User: The target is the YjcQ protein.

Target sequence: MANNDMDILIYKILRYLYECMKNGKTPVLEDFSWDSKLMTIPKRYWMEIVATLIEKGYIEGFAILRNRTKDVGLYIETDPPYKITYEGVGYLNTNSRMEKAKEFCGQAFIAVLSSLIGSII

Starting minibinder sequence: GLEAEHRRAYEEFKRVLIEIAKKVLRAQGHHRPNLTAREDLNHTFEVTDDDYAEYLRAFDHFDDVDRRLRAQRERENQ

Computed backbone of the complex, before any changes:
């Protein structure tokens, strides 16, 4: 596994949104965007990941635009309705790829996550 | 200031998205004159190349203002 693998990035996004939900923190794009403390990746790659999560029903809060050549665009809300869904929590907690991503991220990720949430995780 | 510019860029971006979504929905037989940005969420809109280009111009402007605002805030934290 590597830091920018899709499974690692999915885990980080889902975990951030789930911890926000559990701790009563309103998610903000700055915390989990393509250029954030969780990840620094190409914007287009981030948009593809987020679009996938929306299409699978794991997260909510974005609209998706696709043109004839299949370029992706997202509507980005600054006053966020971003959230993880029941299905997203299930995937995060039970999927074997997410278990491997959790092991890979380790305590370094937990420290970053705790600072973003403002609580010990 | 840059914060006001950021709000204006965001509102224009939202307006552009809403108008594109209305056009797509009308082409599908759905008339939504009062569509809101929140009602667009979680949907995939298949758009023309021209509409995607308009979206991209509005998004790039918003992204540029947002990047500059973040840079200003970083300077203020030093």
């Amino acid at each position: 596994m590597a830091n920018n693998d899709m499974d690692i990035l999915i885990y980080k996004i889902l975990r951030y949104l789930y911890e926000c939900m559990k701790n009563g923190k309103t998610p903000v794009l700055e915390d989990f965007s393509w250029d954030s403390k969780l990840m620094t990746i190409p914007k287009r790659y981030w948009m593809e990941i987020v679009a996938t999560l929306i299409e699978k029903g794991y997260i909510e809060g974005f609209a998706i635009l696709r043109n004839r050549t299949k370029d992706v665009g997202l509507y980005i809300e600054t006053d966020p309705p971003y959230k993880i869904t029941y299905e997203g929590v299930g995937y995060l907690n039970t999927n074997s790829r997410m278990e491997k991503a959790k092991e890979f991220c380790g305590q370094a990720f937990i420290a970053v996550l705790s600072s973003l949430i403002g609580s010990i995780i | 200031g840059l914060e006001a510019e950021h709000r204006r860029a965001y509102e224009e971006f939202k307006r552009v998205l809403i108008e594109i979504a209305k056009k797509v929905l009308r082409a599908q037989g759905h008339h939504r004159p009062n569509l809101t940005a929140r009602e667009d969420l979680n949907h995939t809109f298949e758009v023309t190349d021209d509409d995607y280009a308009e979206y991209l111009r509005a998004f790039d402007h918003f992204d540029d203002v947002d990047r500059r605002l973040r840079a200003q805030r970083e300077r203020e934290n030093q």

Advisor: Every structure and binding outcome here is a prediction from a modelled interface, not a measurement.

User: Does F13V leave the binder's predicted affinity intact?

Advisor: No, predicted affinity drops. In the binder's first helix, F13 rests against target Y75 and I76, whereas valine keeps no lasting contact with the target. The short, branched side chain probably cannot span the gap that the ring fills. The starting design remains the reference, the best design so far and the one on which each edit is made.

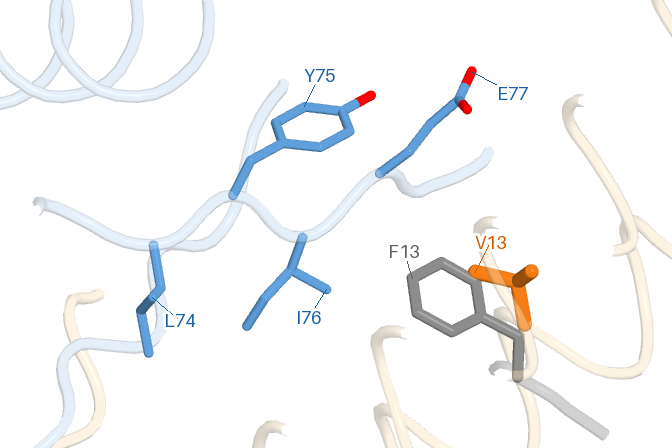
F13V is shown beside target Y75 and I76, with the old side chain in gray, the new one in orange and target residues in blue. The close-ups each come from a single predicted structure, whose polar contacts are dashed; the text goes by what most predictions agree on, which may be fewer bonds.

User: Determine whether R70H retains, exceeds or falls short of the reference's predicted binding.

Advisor: It is predicted to fall short. R70, in the binder's second helix, only grazes target D35, while histidine lies against target E30 and hydrogen-bonds to it. Those added contacts do not explain the decline. One possibility is that this acidic patch prefers a positive arginine to a mostly neutral histidine.

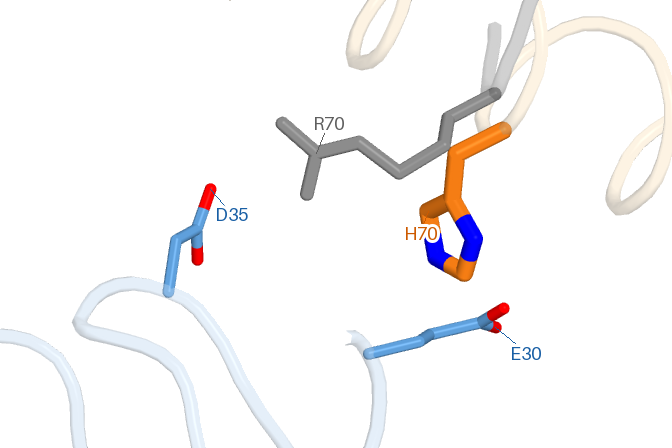
R70H is shown with target E30 and D35.

User: So if I introduce Y55E, does modelled binding go down?

Advisor: Yes, it drops sharply in the model. Binder Y55, in the second helix, lies across target L65, G73 and L74 and hydrogen-bonds to the L74 backbone. The glutamate variant cannot be placed reliably on the target, so its contacts are unknown. A negative charge is probably costly to bury against this largely nonpolar surface.

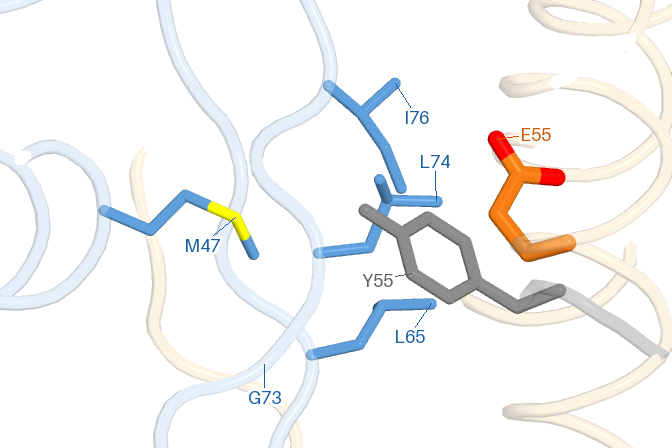
Y55E is shown with target L65, G73 and L74.

User: Can you tell me whether L41V damages the predicted interface?

Advisor: Yes, binding is expected to suffer. From a binder loop, L41 reaches target G61, F62, Y75 and P81, but valine meets only G61. Both side chains are hydrophobic, so the likely difference is leucine's extra length, which lets it fill the space among these residues.

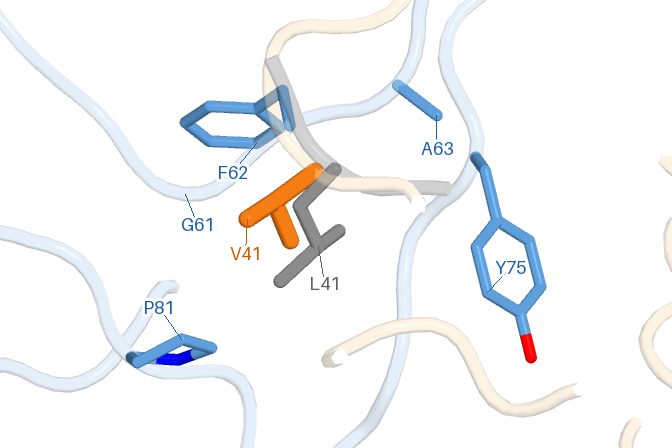
L41V is shown among target G61, F62, Y75 and P81.

User: Is predicted binding impaired by T44A+Y55F?

Advisor: Yes, it is predicted to be severely impaired. T44, on the binder's strand, sits against target I64 and R66, and alanine trims that side chain. Phenylalanine removes the hydroxyl with which binder Y55 can bond to the target L74 backbone. No dependable bound structure emerges, and this step cannot assign the loss to either edit.

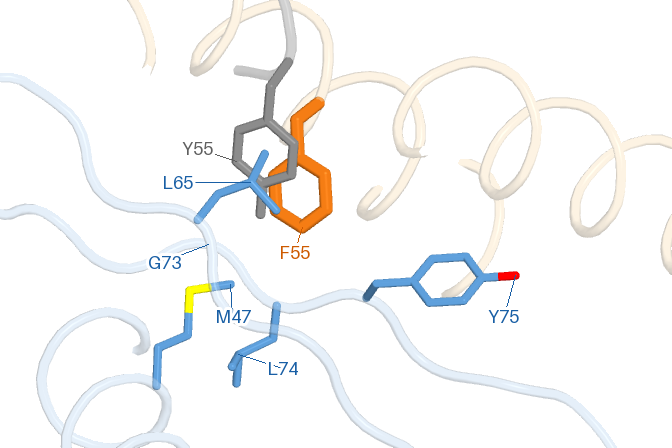
Y55F, from T44A+Y55F, is shown with target L65, G73 and L74.

User: Does D49Y leave the computed affinity intact?

Advisor: No, computed affinity falls steeply. D49, early in the binder's second helix, makes only glancing contact with target N67 and R68, and the tyrosine variant has no trustworthy placement. So light a contact hardly explains the loss. Aspartate may offer a useful charge near target R68, or stabilize the start of its own helix.

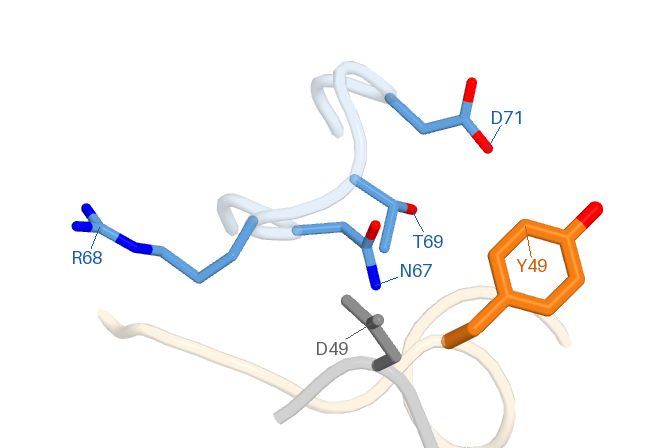
D49Y is shown near target N67 and R68.

User: Does Y55N retain, exceed or fall short of the reference's modelled binding?

Advisor: It falls short in the model. Asparagine still touches target L65, but gives up the tyrosine's contacts with target G73 and L74, including the backbone hydrogen bond. New salt bridges elsewhere, such as binder E46 to target K70, apparently do not make up for the missing ring.

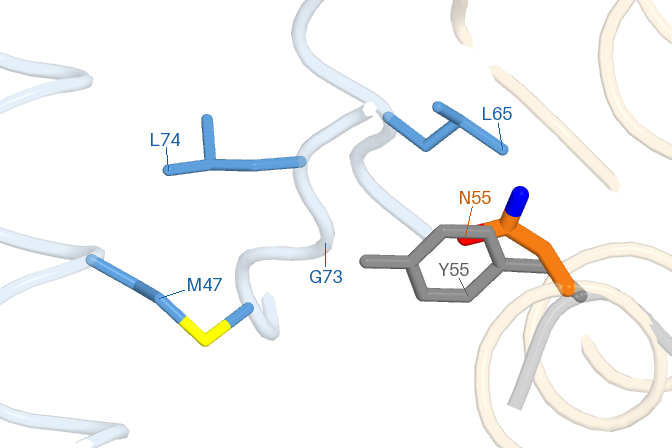
Y55N is shown with target L65, G73 and L74.

User: If I introduce D49L, does predicted binding go down?

Advisor: Yes, a large drop is predicted. Leucine replaces the aspartate near target N67 and R68, and again the bound arrangement is too uncertain to read. Since aromatic and aliphatic replacements fare alike, the likelier cause is the loss of aspartate's charge or hydrogen bonding.

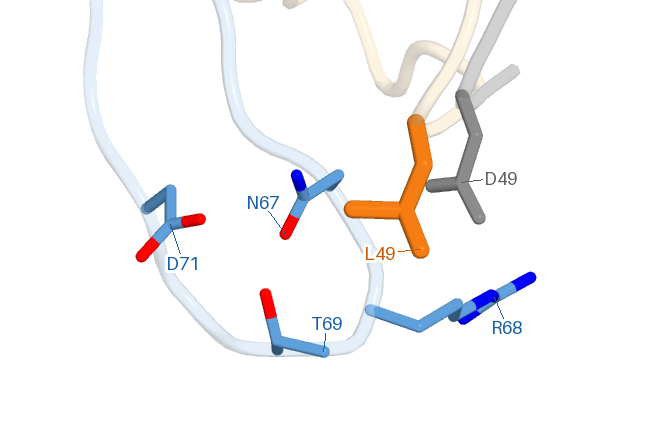
D49L is shown near target N67 and R68.

User: Would you expect Y55A to damage the interface?

Advisor: Yes, predicted binding suffers. Alanine only skims target L65 and L74, where tyrosine lies snugly. Farther off, binder Y10 loses its hydrogen bonds to target Y75 and E77, and binder A37 loses contact with target Y75. The large ring may therefore help seat other parts of the binder too.

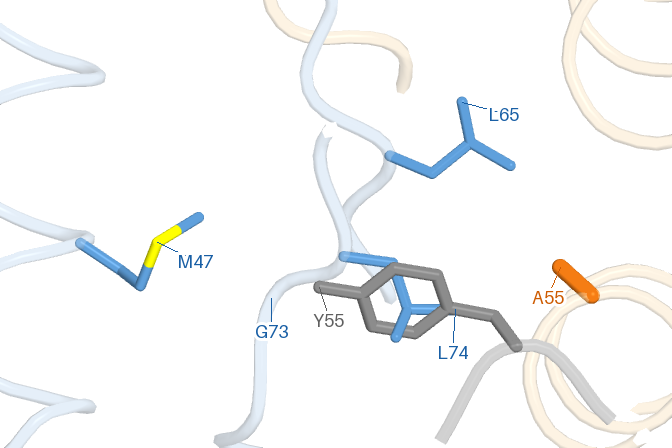
Y55A is shown with target L65, G73 and L74.

User: Is modelled binding impaired by F13Q?

Advisor: Yes, it is impaired in the model. Glutamine hydrogen-bonds to the backbone of target I76 but lacks the ring's packing against target Y75 and I76. Binder I20 also parts from target L65, and binder L41 from target P81. A polar bond seems a poor exchange for the nonpolar contact here.

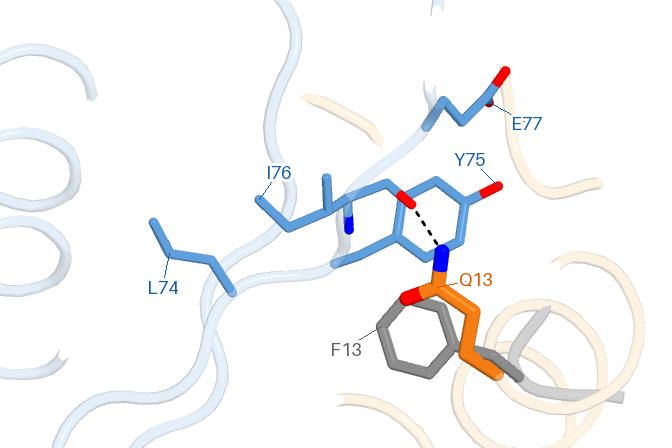
F13Q is shown beside target Y75 and I76.

User: Does F13W leave predicted affinity intact?

Advisor: No, predicted affinity decreases. Tryptophan keeps the contact with target I76 but loses target Y75, and binder I20, F59 and F62 lose their contacts with target L65, I76 and T78, respectively. The bigger ring may nudge the helices out of position. With smaller, polar and larger replacements all behind, phenylalanine appears the closest fit.

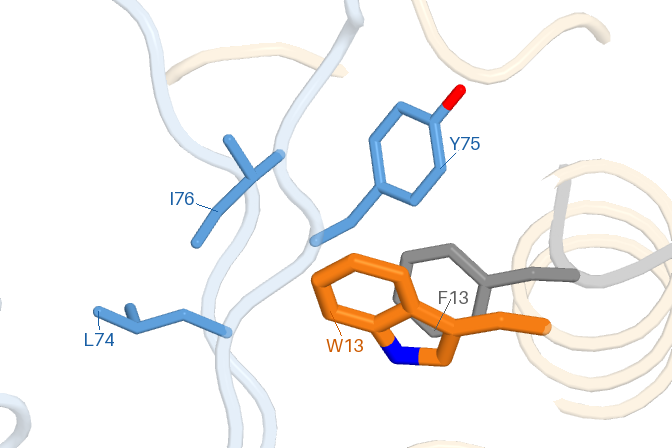
F13W is shown beside target L74, Y75 and I76.

User: Determine whether D66R retains, exceeds or falls short of the reference's computed binding.

Advisor: It is predicted to exceed it. D66, in the binder's second helix, has no persistent partner, whereas arginine lies against target E30 and forms salt bridges with target E30 and D35. Replacing a negative charge with a long, positive side chain plausibly suits this acidic patch, even though binder R38 loses its bridge to target E77. D66R is carried forward into the reference.

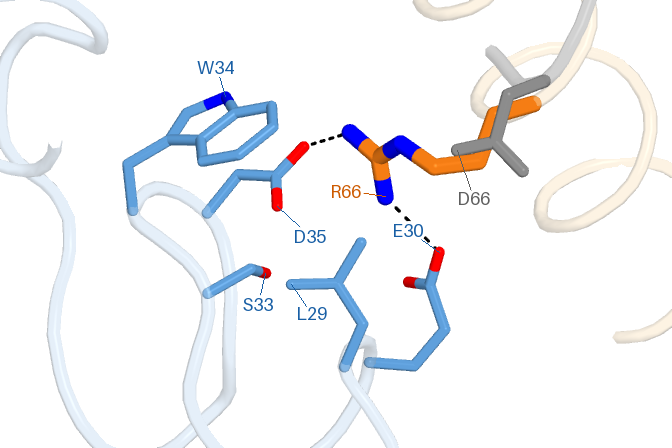
D66R is shown with target E30, W34 and D35.

User: So if I now introduce Y52L, does predicted binding go down?

Advisor: Yes, predicted binding drops a long way. Y52, in the binder's second helix, contacts target N67, D71 and V72 and hydrogen-bonds to the V72 backbone. Leucine keeps target N67 and D71 and picks up L65, but loses V72 altogether. Binder V47 also slips away from target N67. Tyrosine's reach and hydroxyl probably matter, though this step does not separate them. The edit is not kept.

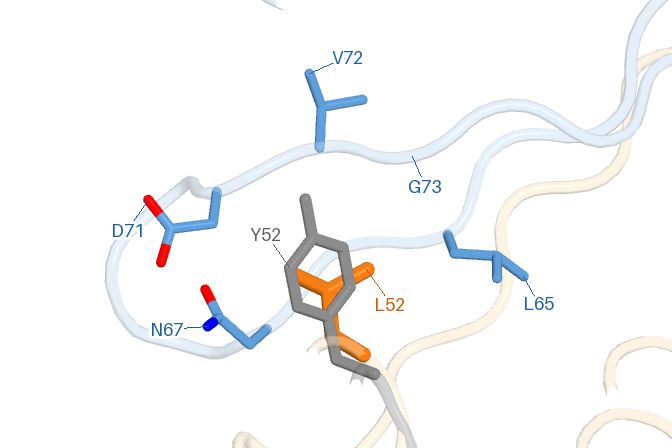
Y52L is shown with target L65, N67, D71 and V72.

User: Can you tell me whether L17F damages the modelled interface?

Advisor: No, binding is expected to benefit greatly. L17, in the binder's first helix, touches target L65 and Y75, and phenylalanine keeps both while extending to target A63. The broader ring likely covers this hydrophobic face of the target's strands more fully. Elsewhere, binder Y10 gains a hydrogen bond to the target I76 backbone, and binder D49 a salt bridge to target R68. L17F joins D66R in the reference.

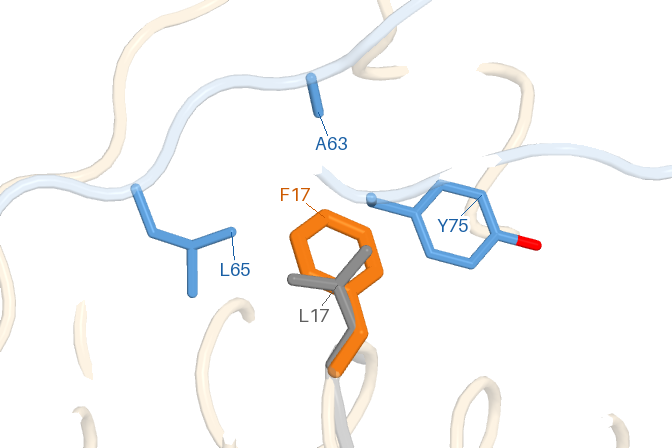
L17F is shown with target A63, L65 and Y75.

User: Is predicted binding impaired by D40A+F62W?

Advisor: Not at all; it is predicted to be enhanced. In the reference, F62 of the binder's second helix has no stable target contact, while tryptophan reaches target L29 and I76. Binder loop position 40 just brushes target A63 as either aspartate or alanine. Binder Y10 also settles against target Y75, and binder F13 lets go of target I76. The tryptophan's nonpolar contacts are a plausible cause, but removing the aspartate's charge could contribute, and neither edit is tested alone. Both enter the reference.

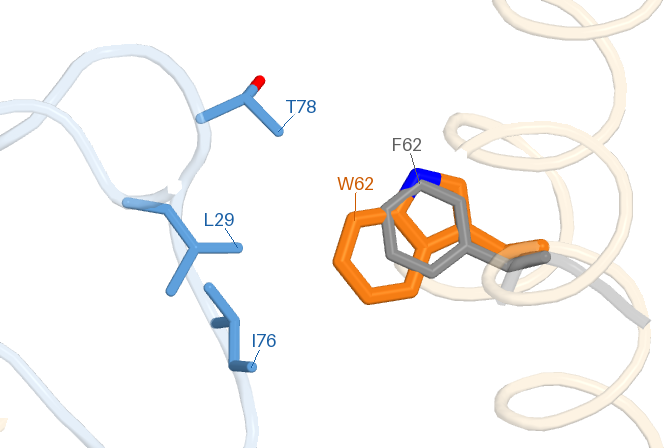
F62W, from D40A+F62W, is shown with target L29, I76 and T78.

User: Does R38Q+D63T leave computed affinity intact?

Advisor: Yes, computed affinity is about the same. In a binder loop, R38 forms a salt bridge with target D79 and bonds to its backbone, while glutamine holds no regular contact. In the binder's second helix, D63 bridges to target K43 but sits near the like-charged target D35. Threonine avoids that repulsion, hydrogen-bonds to K43 and nestles against it and target W34. A loss and a gain may cancel, or both edits may matter little. The reference is unchanged.

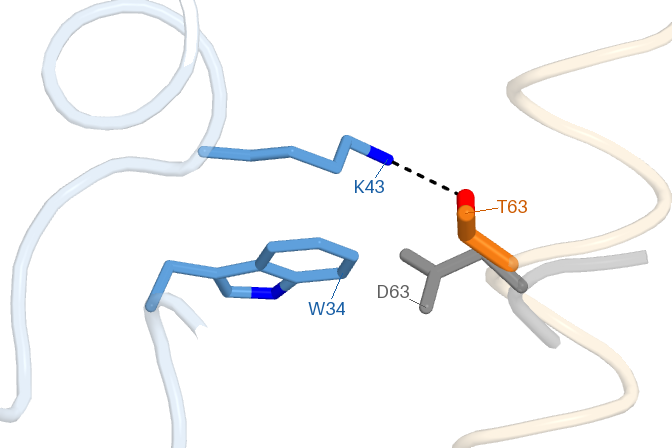
D63T, from R38Q+D63T, is shown with target W34 and K43.

User: Does Y55F alone retain, exceed or fall short of the reference's predicted binding?

Advisor: It is predicted to retain it. Phenylalanine loses the hydrogen bond to the target L74 backbone, but still covers target L65, G73 and L74 and adds Y75. This suggests that the ring matters more than the hydroxyl. It also casts suspicion on T44A in the earlier pair, although that step uses a different reference, so the inference is uncertain. The reference keeps Y55.

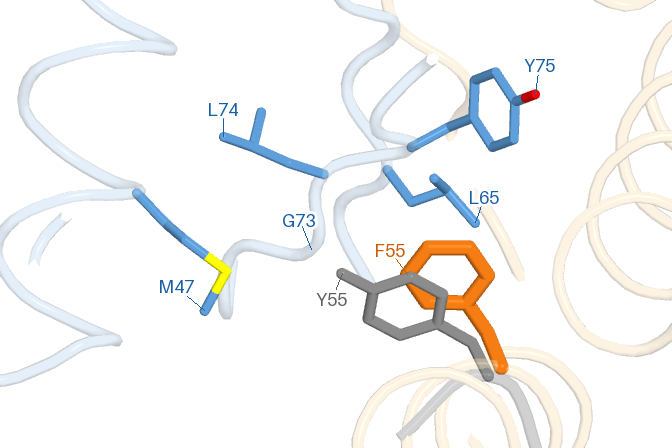
Y55F is shown with target L65, G73, L74 and Y75.

User: Which design is best overall?

Advisor: The one carrying L17F+D40A+F62W+D66R. It is predicted to bind far better than the starting design, and its interface is modelled with confidence.

Final sequence: GLEAEHRRAYEEFKRVFIEIAKKVLRAQGHHRPNLTAREALNHTFEVTDDDYAEYLRAFDHWDDVRRRLRAQRERENQ

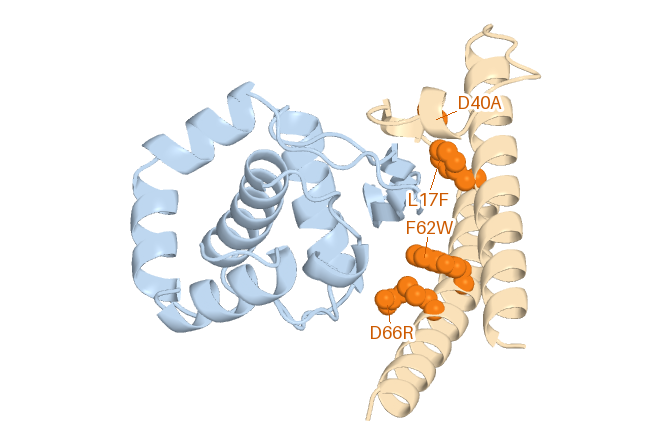
The whole final complex is shown with the target in pale blue, the binder in pale orange and the side chains changed by L17F+D40A+F62W+D66R as orange spheres.

User: What does this target want from a binder?

Advisor: The predictions favor well-fitted aromatic side chains on the target's strands, around L65 and Y75. That means phenylalanine at binder positions 13 and 17, tyrosine or phenylalanine at 55, and tyrosine at 52 to reach target V72. Binder L41 fills the space beside target F62 and P81, while the binder's backbone from N42 to V47 pairs with that of target F62, I64 and R66.

Around this core, they favor complementary charges: arginine at binder 66 and 70 facing target E30 and D35, and aspartate at binder 49 near target R68. Tryptophan at binder 62 is favored together with alanine at 40, and binder 38 and 63 tolerate a joint change to glutamine and threonine.

They argue against shrinking binder 13, 41, 52 or 55, enlarging 13 to tryptophan, trading the rings at 13 or 55 for polar side chains, or putting a bulky hydrophobic residue at 49. Binder T44 is safest kept, since its only replacement comes in a pair predicted to bind far worse.